Scientist: A tyrosine sits on a strand of this target, the N-acetyltransferase 9 of Smittium culicis, facing a helix of an 84-residue minibinder.

The target's sequence: MIGDVNLYINDDYNPKRAEIEVMIADNKFRGQGIAQEALELMMKFSVTKIGITTFYGRILEKNAASIGLFKKLGFIQTERSEFFKQVTLELQLDDDNVEEYKNAYNLVKVQNYA

The starting binder: MKSAEDFKNARPEELEFPSIDAFLDWLRDRGVSEEKLERFRRALESGERVVFLLIIEFPVILEIEREGGRVKVKEIRSPYNIFQ

Predicted complex (target, then binder):
């Protein structure tokens, strides 16, 4: 296993909001853009099939690579925990972004059928 | 054992487990770490849904939720290989 991406959704609080986590466990595959592609796939899937419109991640302050990756994807820092040494990065999609994600996800499915 | 084939063979089946423990044991037998299992346990016990994208030869996606004390695994998909 190279790594994973996980979503956690609390339907009682907000069924359109999800915490997202990514891990690349195998050092051989780090630095190859795999984390970005996996995050993008999960985000496209969850927008299209689950209806998520807001993502957030909790990332250790010292993890500059992960913070940079999330910022590259459009996430913005909204919180900082001094106790846990973590930042919260959040991405809220508007209607145009949602439509773009759905279109991108459907394109991926067409390629898989080809 | 954690192979793409084990997770692909669960597709397109919906799986149902009698308890959270039974589901976590199923994942443990497939090599999911105890740290991840504990995170999933906390999420499921609090009523959260879990979506688990596993990166192997190609991505496999599991949607996991608790239903009446049971755990239901839905929409196991294996889309495009992201390593191309």

How do they meet?

Colleague: The binder's second strand pairs with the target's I2 to I9 through backbone hydrogen bonds, while its third helix covers that tyrosine, Y8. All structures and outcomes here are computed, not measured.

Scientist: What does E48G do? That binder loop glutamate rests against the target's I9 and N10.

Colleague: It ranks better and becomes the current lead. Glycine only grazes I9, and the binder's R49 loses its salt bridge to the target's D11. Shedding a negative charge near that aspartate may outweigh the lost contacts.

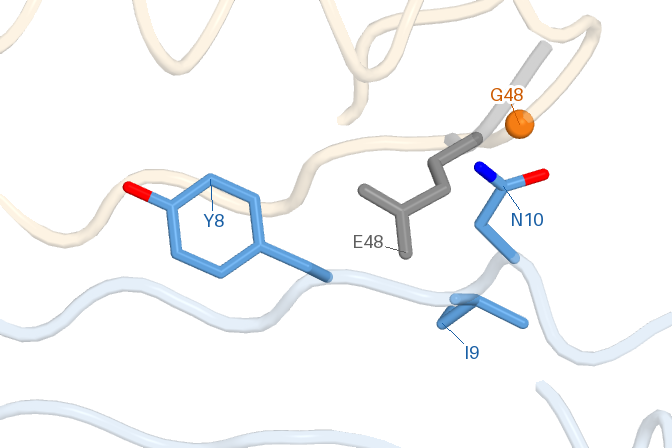
E48G beside the target's Y8, I9 and N10, with the old side chain gray, the new residue orange and target residues blue. Only one of the repeated predictions is pictured each time, with dashes for its possible hydrogen bonds; the text follows the consensus of the predictions, so the two can differ.

Scientist: And R11D/K36S? The binder's R11 has no lasting contact, while K36, on the third helix, salt-bridges the target's D4 and touches N6.

Colleague: That variant is predicted to bind far worse. Serine hydrogen-bonds to D4, but the pose shifts and the binder's R39 and F40 leave the target's Y8. Both swaps remove positive charge, which may suit this acidic site poorly.

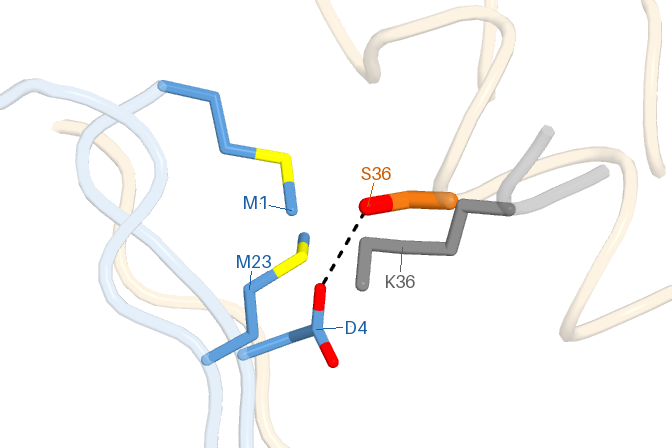
K36S near the target's M1, D4 and M23, with the old binder overlaid on the new pose.

Scientist: What about L54I, on the pairing strand, where leucine brushes the target's M1 and G3?

Colleague: The calculation strongly disfavors it. Isoleucine sits more firmly against M1, so the contacts don't explain the drop.

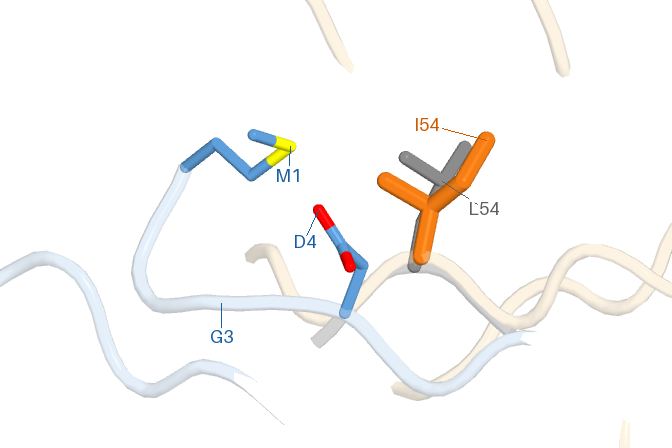
L54I with the target's M1, G3 and D4.

Scientist: Take E13Y/L53F. The binder's E13 makes no stable contact; L53 pairs backbones with the target's V5 and lies against V5, L41 and M42.

Colleague: It ranks much worse. Tyrosine finds no partner, while phenylalanine keeps those contacts and adds the target's A38. The ring may crowd the space between strand and helix, though either swap could be responsible.

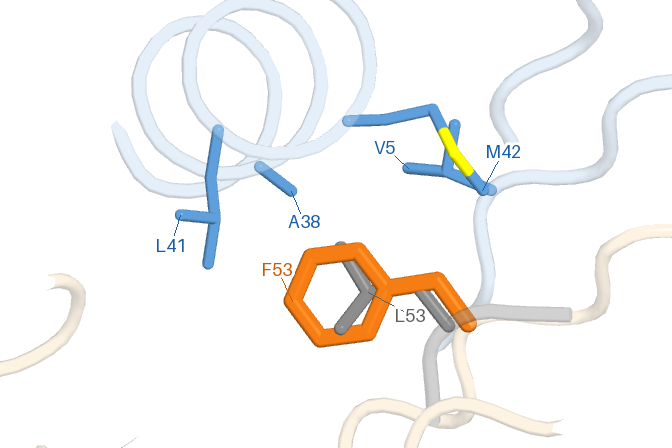
L53F among the target's V5, A38, L41 and M42.

Scientist: How does A4Y/L54I fare? The binder's A4, in the first helix, has no regular partner, and L54 skims the target's M1 and G3.

Colleague: It is computed to be unfavorable. Isoleucine again meets M1, which tyrosine just reaches. Since L54I loses on its own, it is the likelier cause.

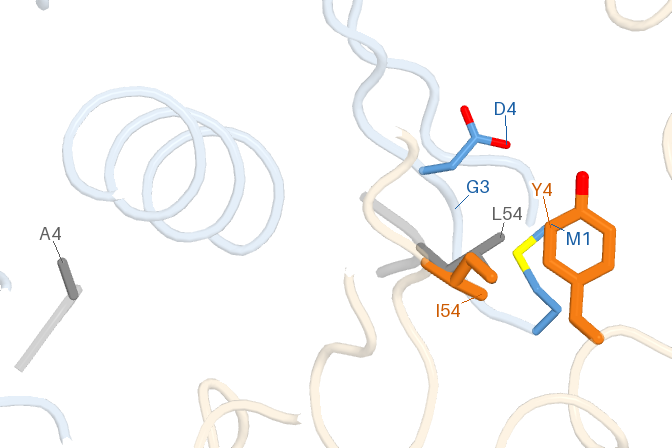
A4Y/L54I near the target's M1, G3 and D4, with the old binder overlaid on the new pose.

Scientist: And E5L/F83V? The binder's first-helix E5 has no settled contact, and F83, in its tail, covers the target's I2 and F29.

Colleague: This pair is predicted to diminish binding. Leucine gains the target's E37, A38 and L41, but valine hardly reaches I2 and F29, and the pose moves. That hydrophobic patch may need the larger side chain.

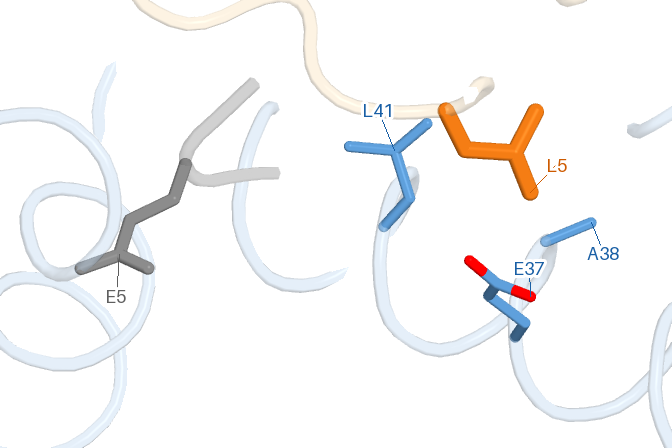
E5L against the target's E37, A38 and L41, with the old binder overlaid on the new pose.

Scientist: What of F52Y/N81P? The binder's F52, on the pairing strand, leans on the target's D4; N81, in the tail, has no consistent contact.

Colleague: The calculation favors it, and both swaps join the current lead. Tyrosine keeps the packing, hydrogen-bonds to D4 and reaches the target's N6. Its hydroxyl plausibly suits that polar surface, though proline, still without a partner, might help by stiffening the tail.

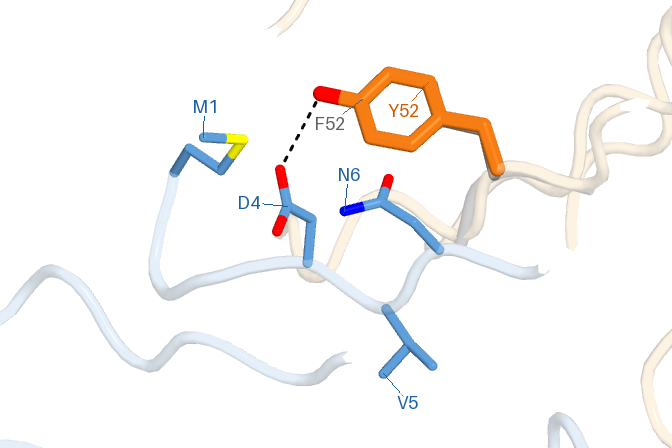
F52Y with the target's M1, D4, V5 and N6.

Scientist: Suppose we take L53A. The leucine now touches the target's V5, A38 and L41.

Colleague: The design ranks worse. The backbone bond to V5 survives, but the side-chain packing disappears and the pose shifts. Alanine probably leaves a hydrophobic hollow unfilled.

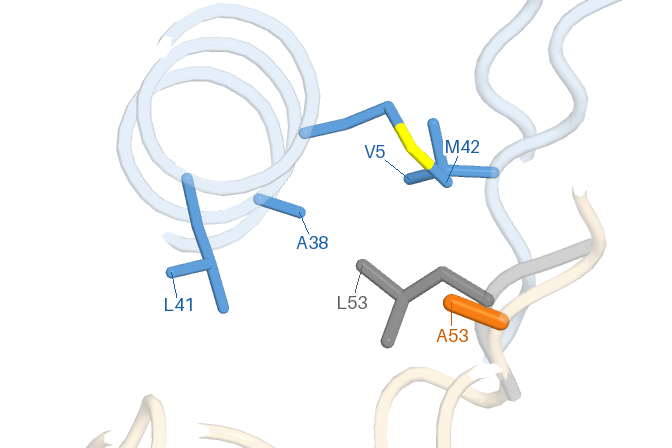
L53A facing the target's V5, A38, L41 and M42.

Scientist: How about F40Y/I55V? The binder's F40, on the third helix, meets the target's Y8. I55 pairs backbones with the target's I2 and G3 and also contacts D4, I34 and A38.

Colleague: Predicted binding is worse. Tyrosine adds a hydrogen bond to the target's N6, but valine falls short of I34 and A38. Losing that reach may matter, although the swaps aren't separated.

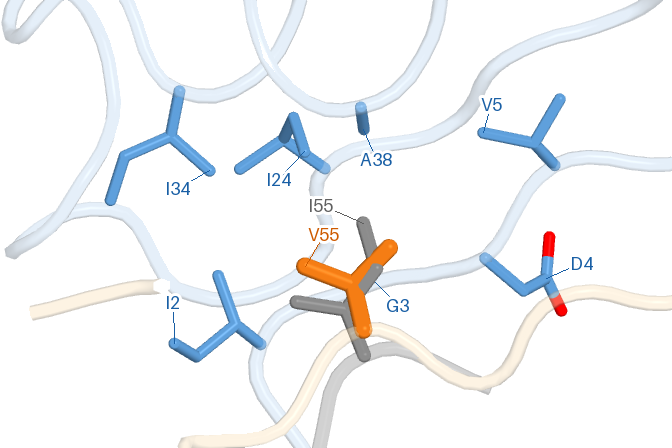
I55V with the target's I2, G3, D4, I34 and A38.

Scientist: And E5K/R39L? The binder's E5 remains unengaged, while R39, on the third helix, lies on the target's Y8 and salt-bridges E19.

Colleague: The combination is disfavored by the calculation. Lysine finds no partner, and leucine loses the bridge and scarcely meets Y8. Arginine seems suited to lying along a ring while reaching an acid.

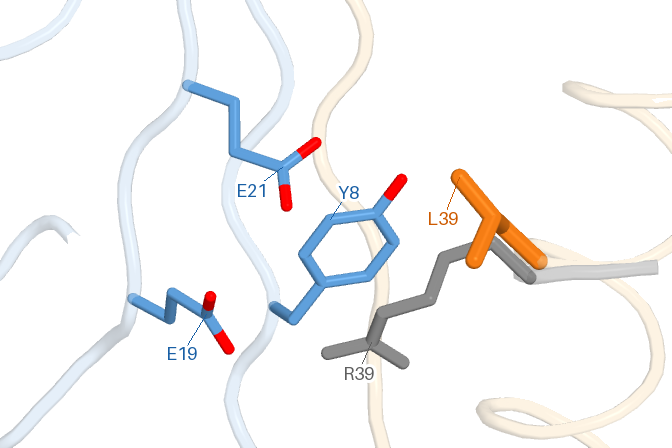
R39L near the target's Y8, E19 and E21.

Scientist: What happens with S3N/G48K? In the binder's loops, S3 grazes the target's V110, and G48 grazes its I9 and N10.

Colleague: This is predicted to boost binding, and the current lead takes both. Asparagine brushes the target's L41, lysine settles against I9 and N10, and the binder's R49 and R39 regain bridges to the target's D11 and E21. Lysine may offer glutamate's reach with a more suitable charge, though asparagine could contribute.

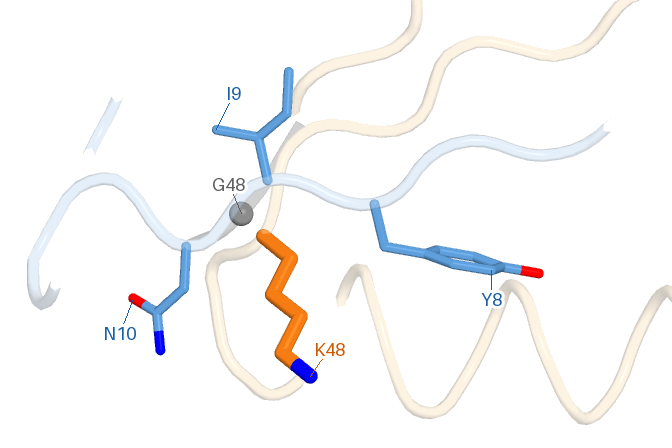
G48K beside the target's Y8, I9 and N10.

Scientist: Consider I55M/I61F. The binder's I55 contacts the target's I2, G3, D4 and A38; I61, on the third strand, touches the target's F45.

Colleague: That is computed to be unfavorable. Methionine keeps the backbone bonds but stops packing against I2 and D4, while phenylalanine adds the target's L41 and M42. Isoleucine's shape may simply fit these sites better.

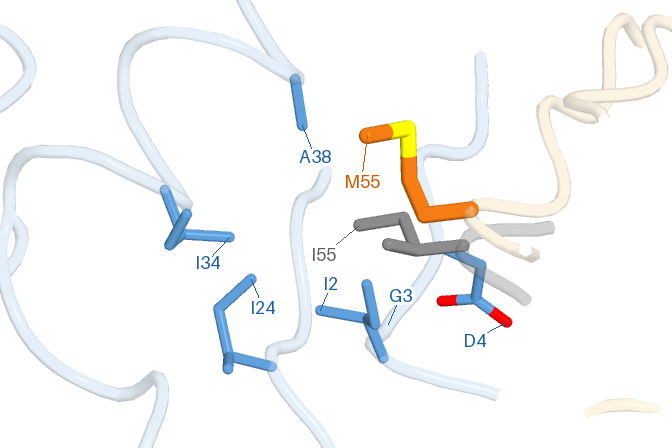
I55M with the target's I2, G3, D4, I34 and A38.

Scientist: And R49D/E63A? The binder's R49 pairs backbones with the target's I9 and salt-bridges D11. E63, on the third strand, rests on the target's F45.

Colleague: The variant ranks far worse. The binder adopts a different pose, with aspartate only skimming the target's I9 and N10 and alanine out of contact. Placing an acid near D11 is a plausible cause.

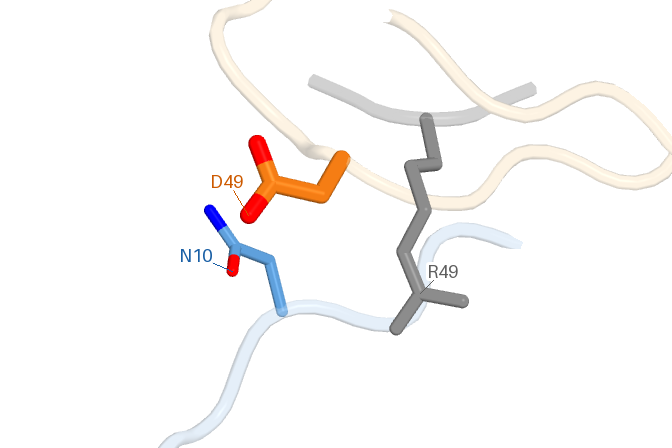
R49D near the target's N10, with the old binder overlaid on the new pose.

Scientist: What about N3D/I61H? The binder's N3 brushes the target's L41, and I61 sits on its F45.

Colleague: The calculation disfavors that heavily. Aspartate loses contact; histidine touches the target's L41, M42 and F45, but the binder's V51 and E63 come off F45. A polar ring may sit poorly on this greasy patch, although aspartate could also hurt.

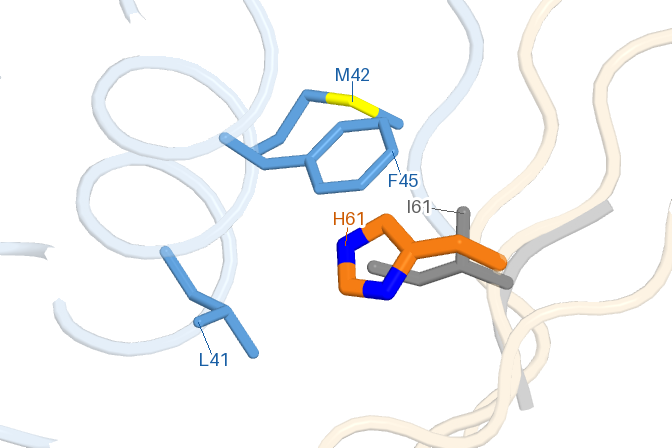
I61H against the target's L41, M42 and F45.

Scientist: How does F40L/R49S compare? The binder's F40 covers the target's N6 and Y8, while R49 holds its I9 and D11.

Colleague: It is predicted to bind much worse. The pose changes, leucine has no lasting contact, and serine hardly touches I9. Losing packing and the salt bridge together probably unseats this end of the interface.

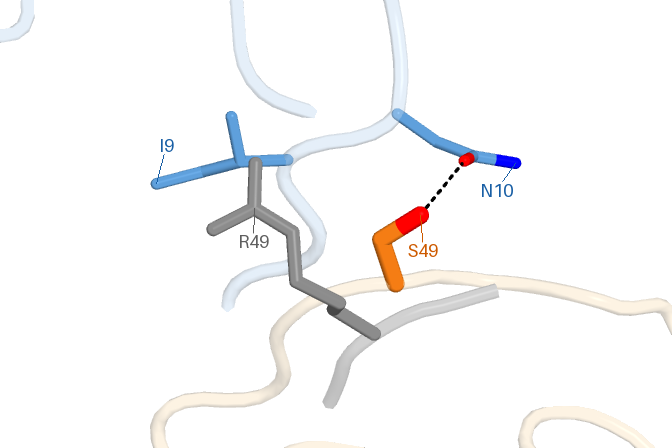
R49S near the target's I9 and N10, with the old binder overlaid on the new pose.

Scientist: And R49M/E63D, replacing the same binder arginine and the glutamate on the target's F45?

Colleague: It comes out strongly unfavorable in the computation. Methionine keeps the backbone bond and packs against the target's I9 and I50, but cannot salt-bridge D11. Aspartate misses F45, and the pose shifts. Arginine's charge looks valuable, though it is never swapped alone.

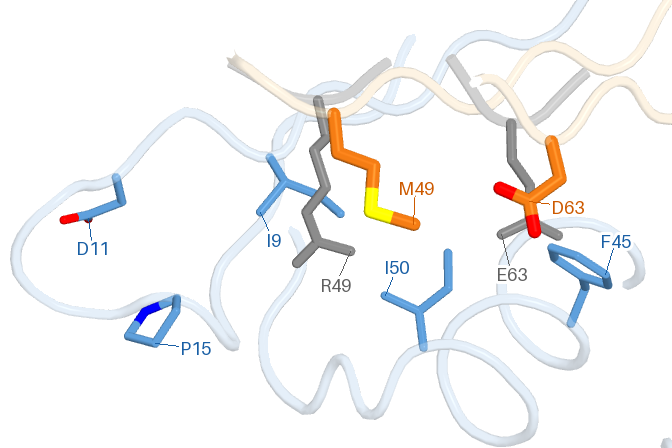
R49M/E63D with the target's I9, D11, F45 and I50.

Scientist: Take M1A/A43F. The binder's own M1 lies on the target's A38 and L41; A43, on the third helix, touches the target's Y8.

Colleague: Those swaps are predicted to diminish binding sharply. Alanine loses methionine's contacts. Phenylalanine meets the target's Y8 and N10, but the binder's R49 lets go of the target's D11. Lost packing, crowding by the ring, or both could explain it.

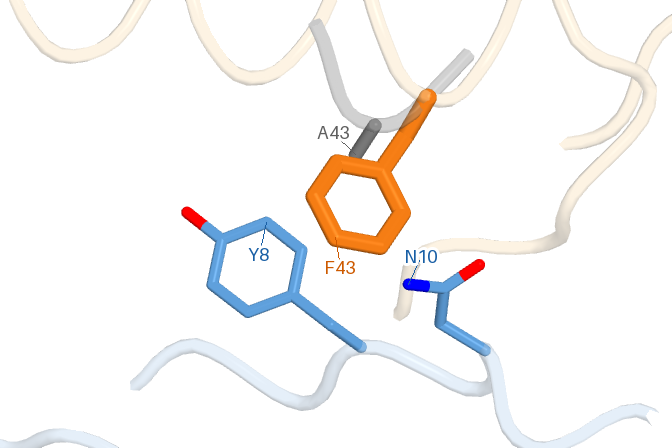
A43F beside the target's Y8 and N10.

Scientist: What does A4R/V51I do? The binder's A4 now touches the target's Y105. V51 pairs backbones with the target's L7 and contacts M42 and F45.

Colleague: It ranks about the same, so the current lead stays. Arginine leaves Y105 and grazes the target's K109; isoleucine keeps valine's contacts and adds the target's I50. Both swaps may be tolerated, or their effects may cancel.

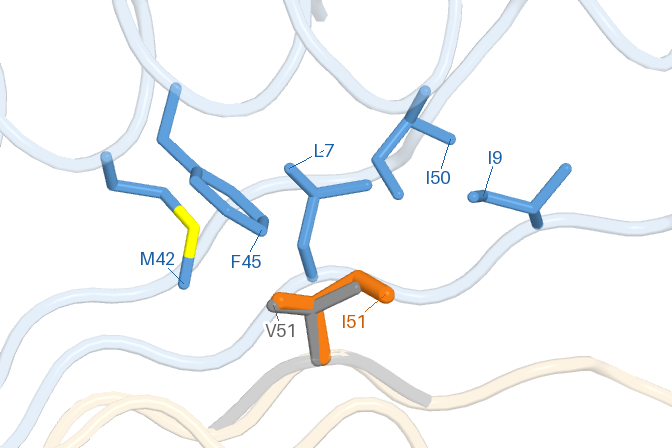
V51I among the target's L7, I9, M42, F45 and I50.

Scientist: And F40Y/K48N? The binder's F40 meets the target's N6 and Y8, and K48 its I9 and N10.

Colleague: This ranks far worse. Tyrosine hydrogen-bonds to N6 and asparagine keeps lysine's contacts, but the pose shifts and the binder's R49 stops packing against the target's D11. The lost charge may matter, though F40Y appears in both this and an earlier losing pair.

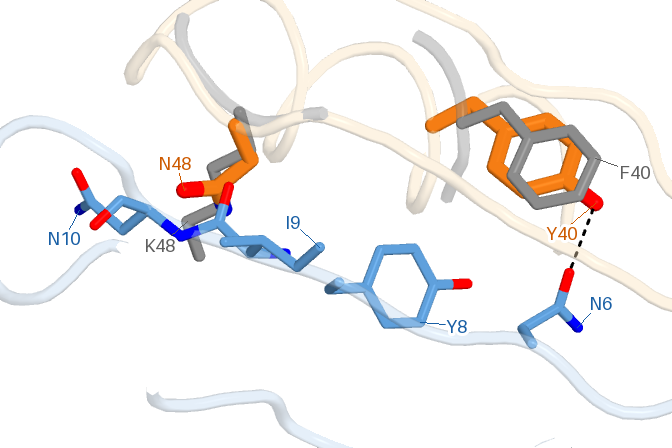
F40Y/K48N with the target's N6, Y8, I9 and N10.

Scientist: Which design is best overall?

Colleague: The one carrying S3N/E48K/F52Y/N81P, which ranks far better than the start and has a confidently predicted interface.

Its sequence: MKNAEDFKNARPEELEFPSIDAFLDWLRDRGVSEEKLERFRRALESGKRVVYLLIIEFPVILEIEREGGRVKVKEIRSPYPIFQ

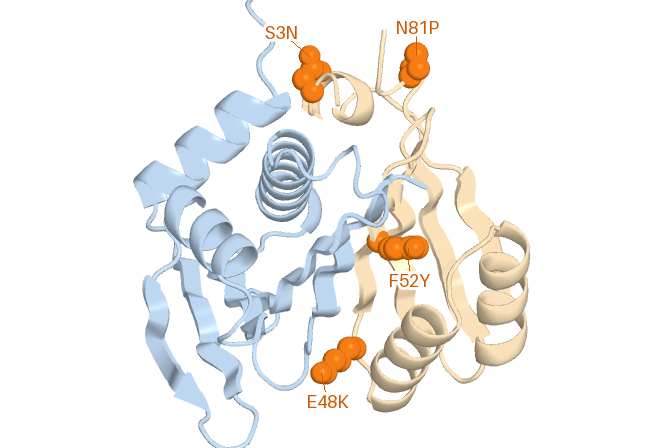
The final complex, target pale blue and binder pale orange, with side chains that differ from the start as orange spheres.

Scientist: So what does this target want from a binder?

Colleague: The predictions favor a strand paired along the target's I2 to I9, with aliphatic side chains facing its helix: valine or isoleucine at binder position 51, leucine at 53, and isoleucine at 55 and 61. They prefer leucine to isoleucine at 54.

Around the target's Y8 and the acids D4, E19, E21 and D11, they favor the binder's positive K36, R39, K48 and R49, with phenylalanine at 40, a small residue at 43 and tyrosine at 52. The binder's M1, E63 and F83 supply packing at the edges.

Much of this rests on paired swaps, so individual preferences are tentative. The predictions argue against acids near the target's D11, against trimming the hydrophobic anchors, and against adding bulky rings just to gain contacts.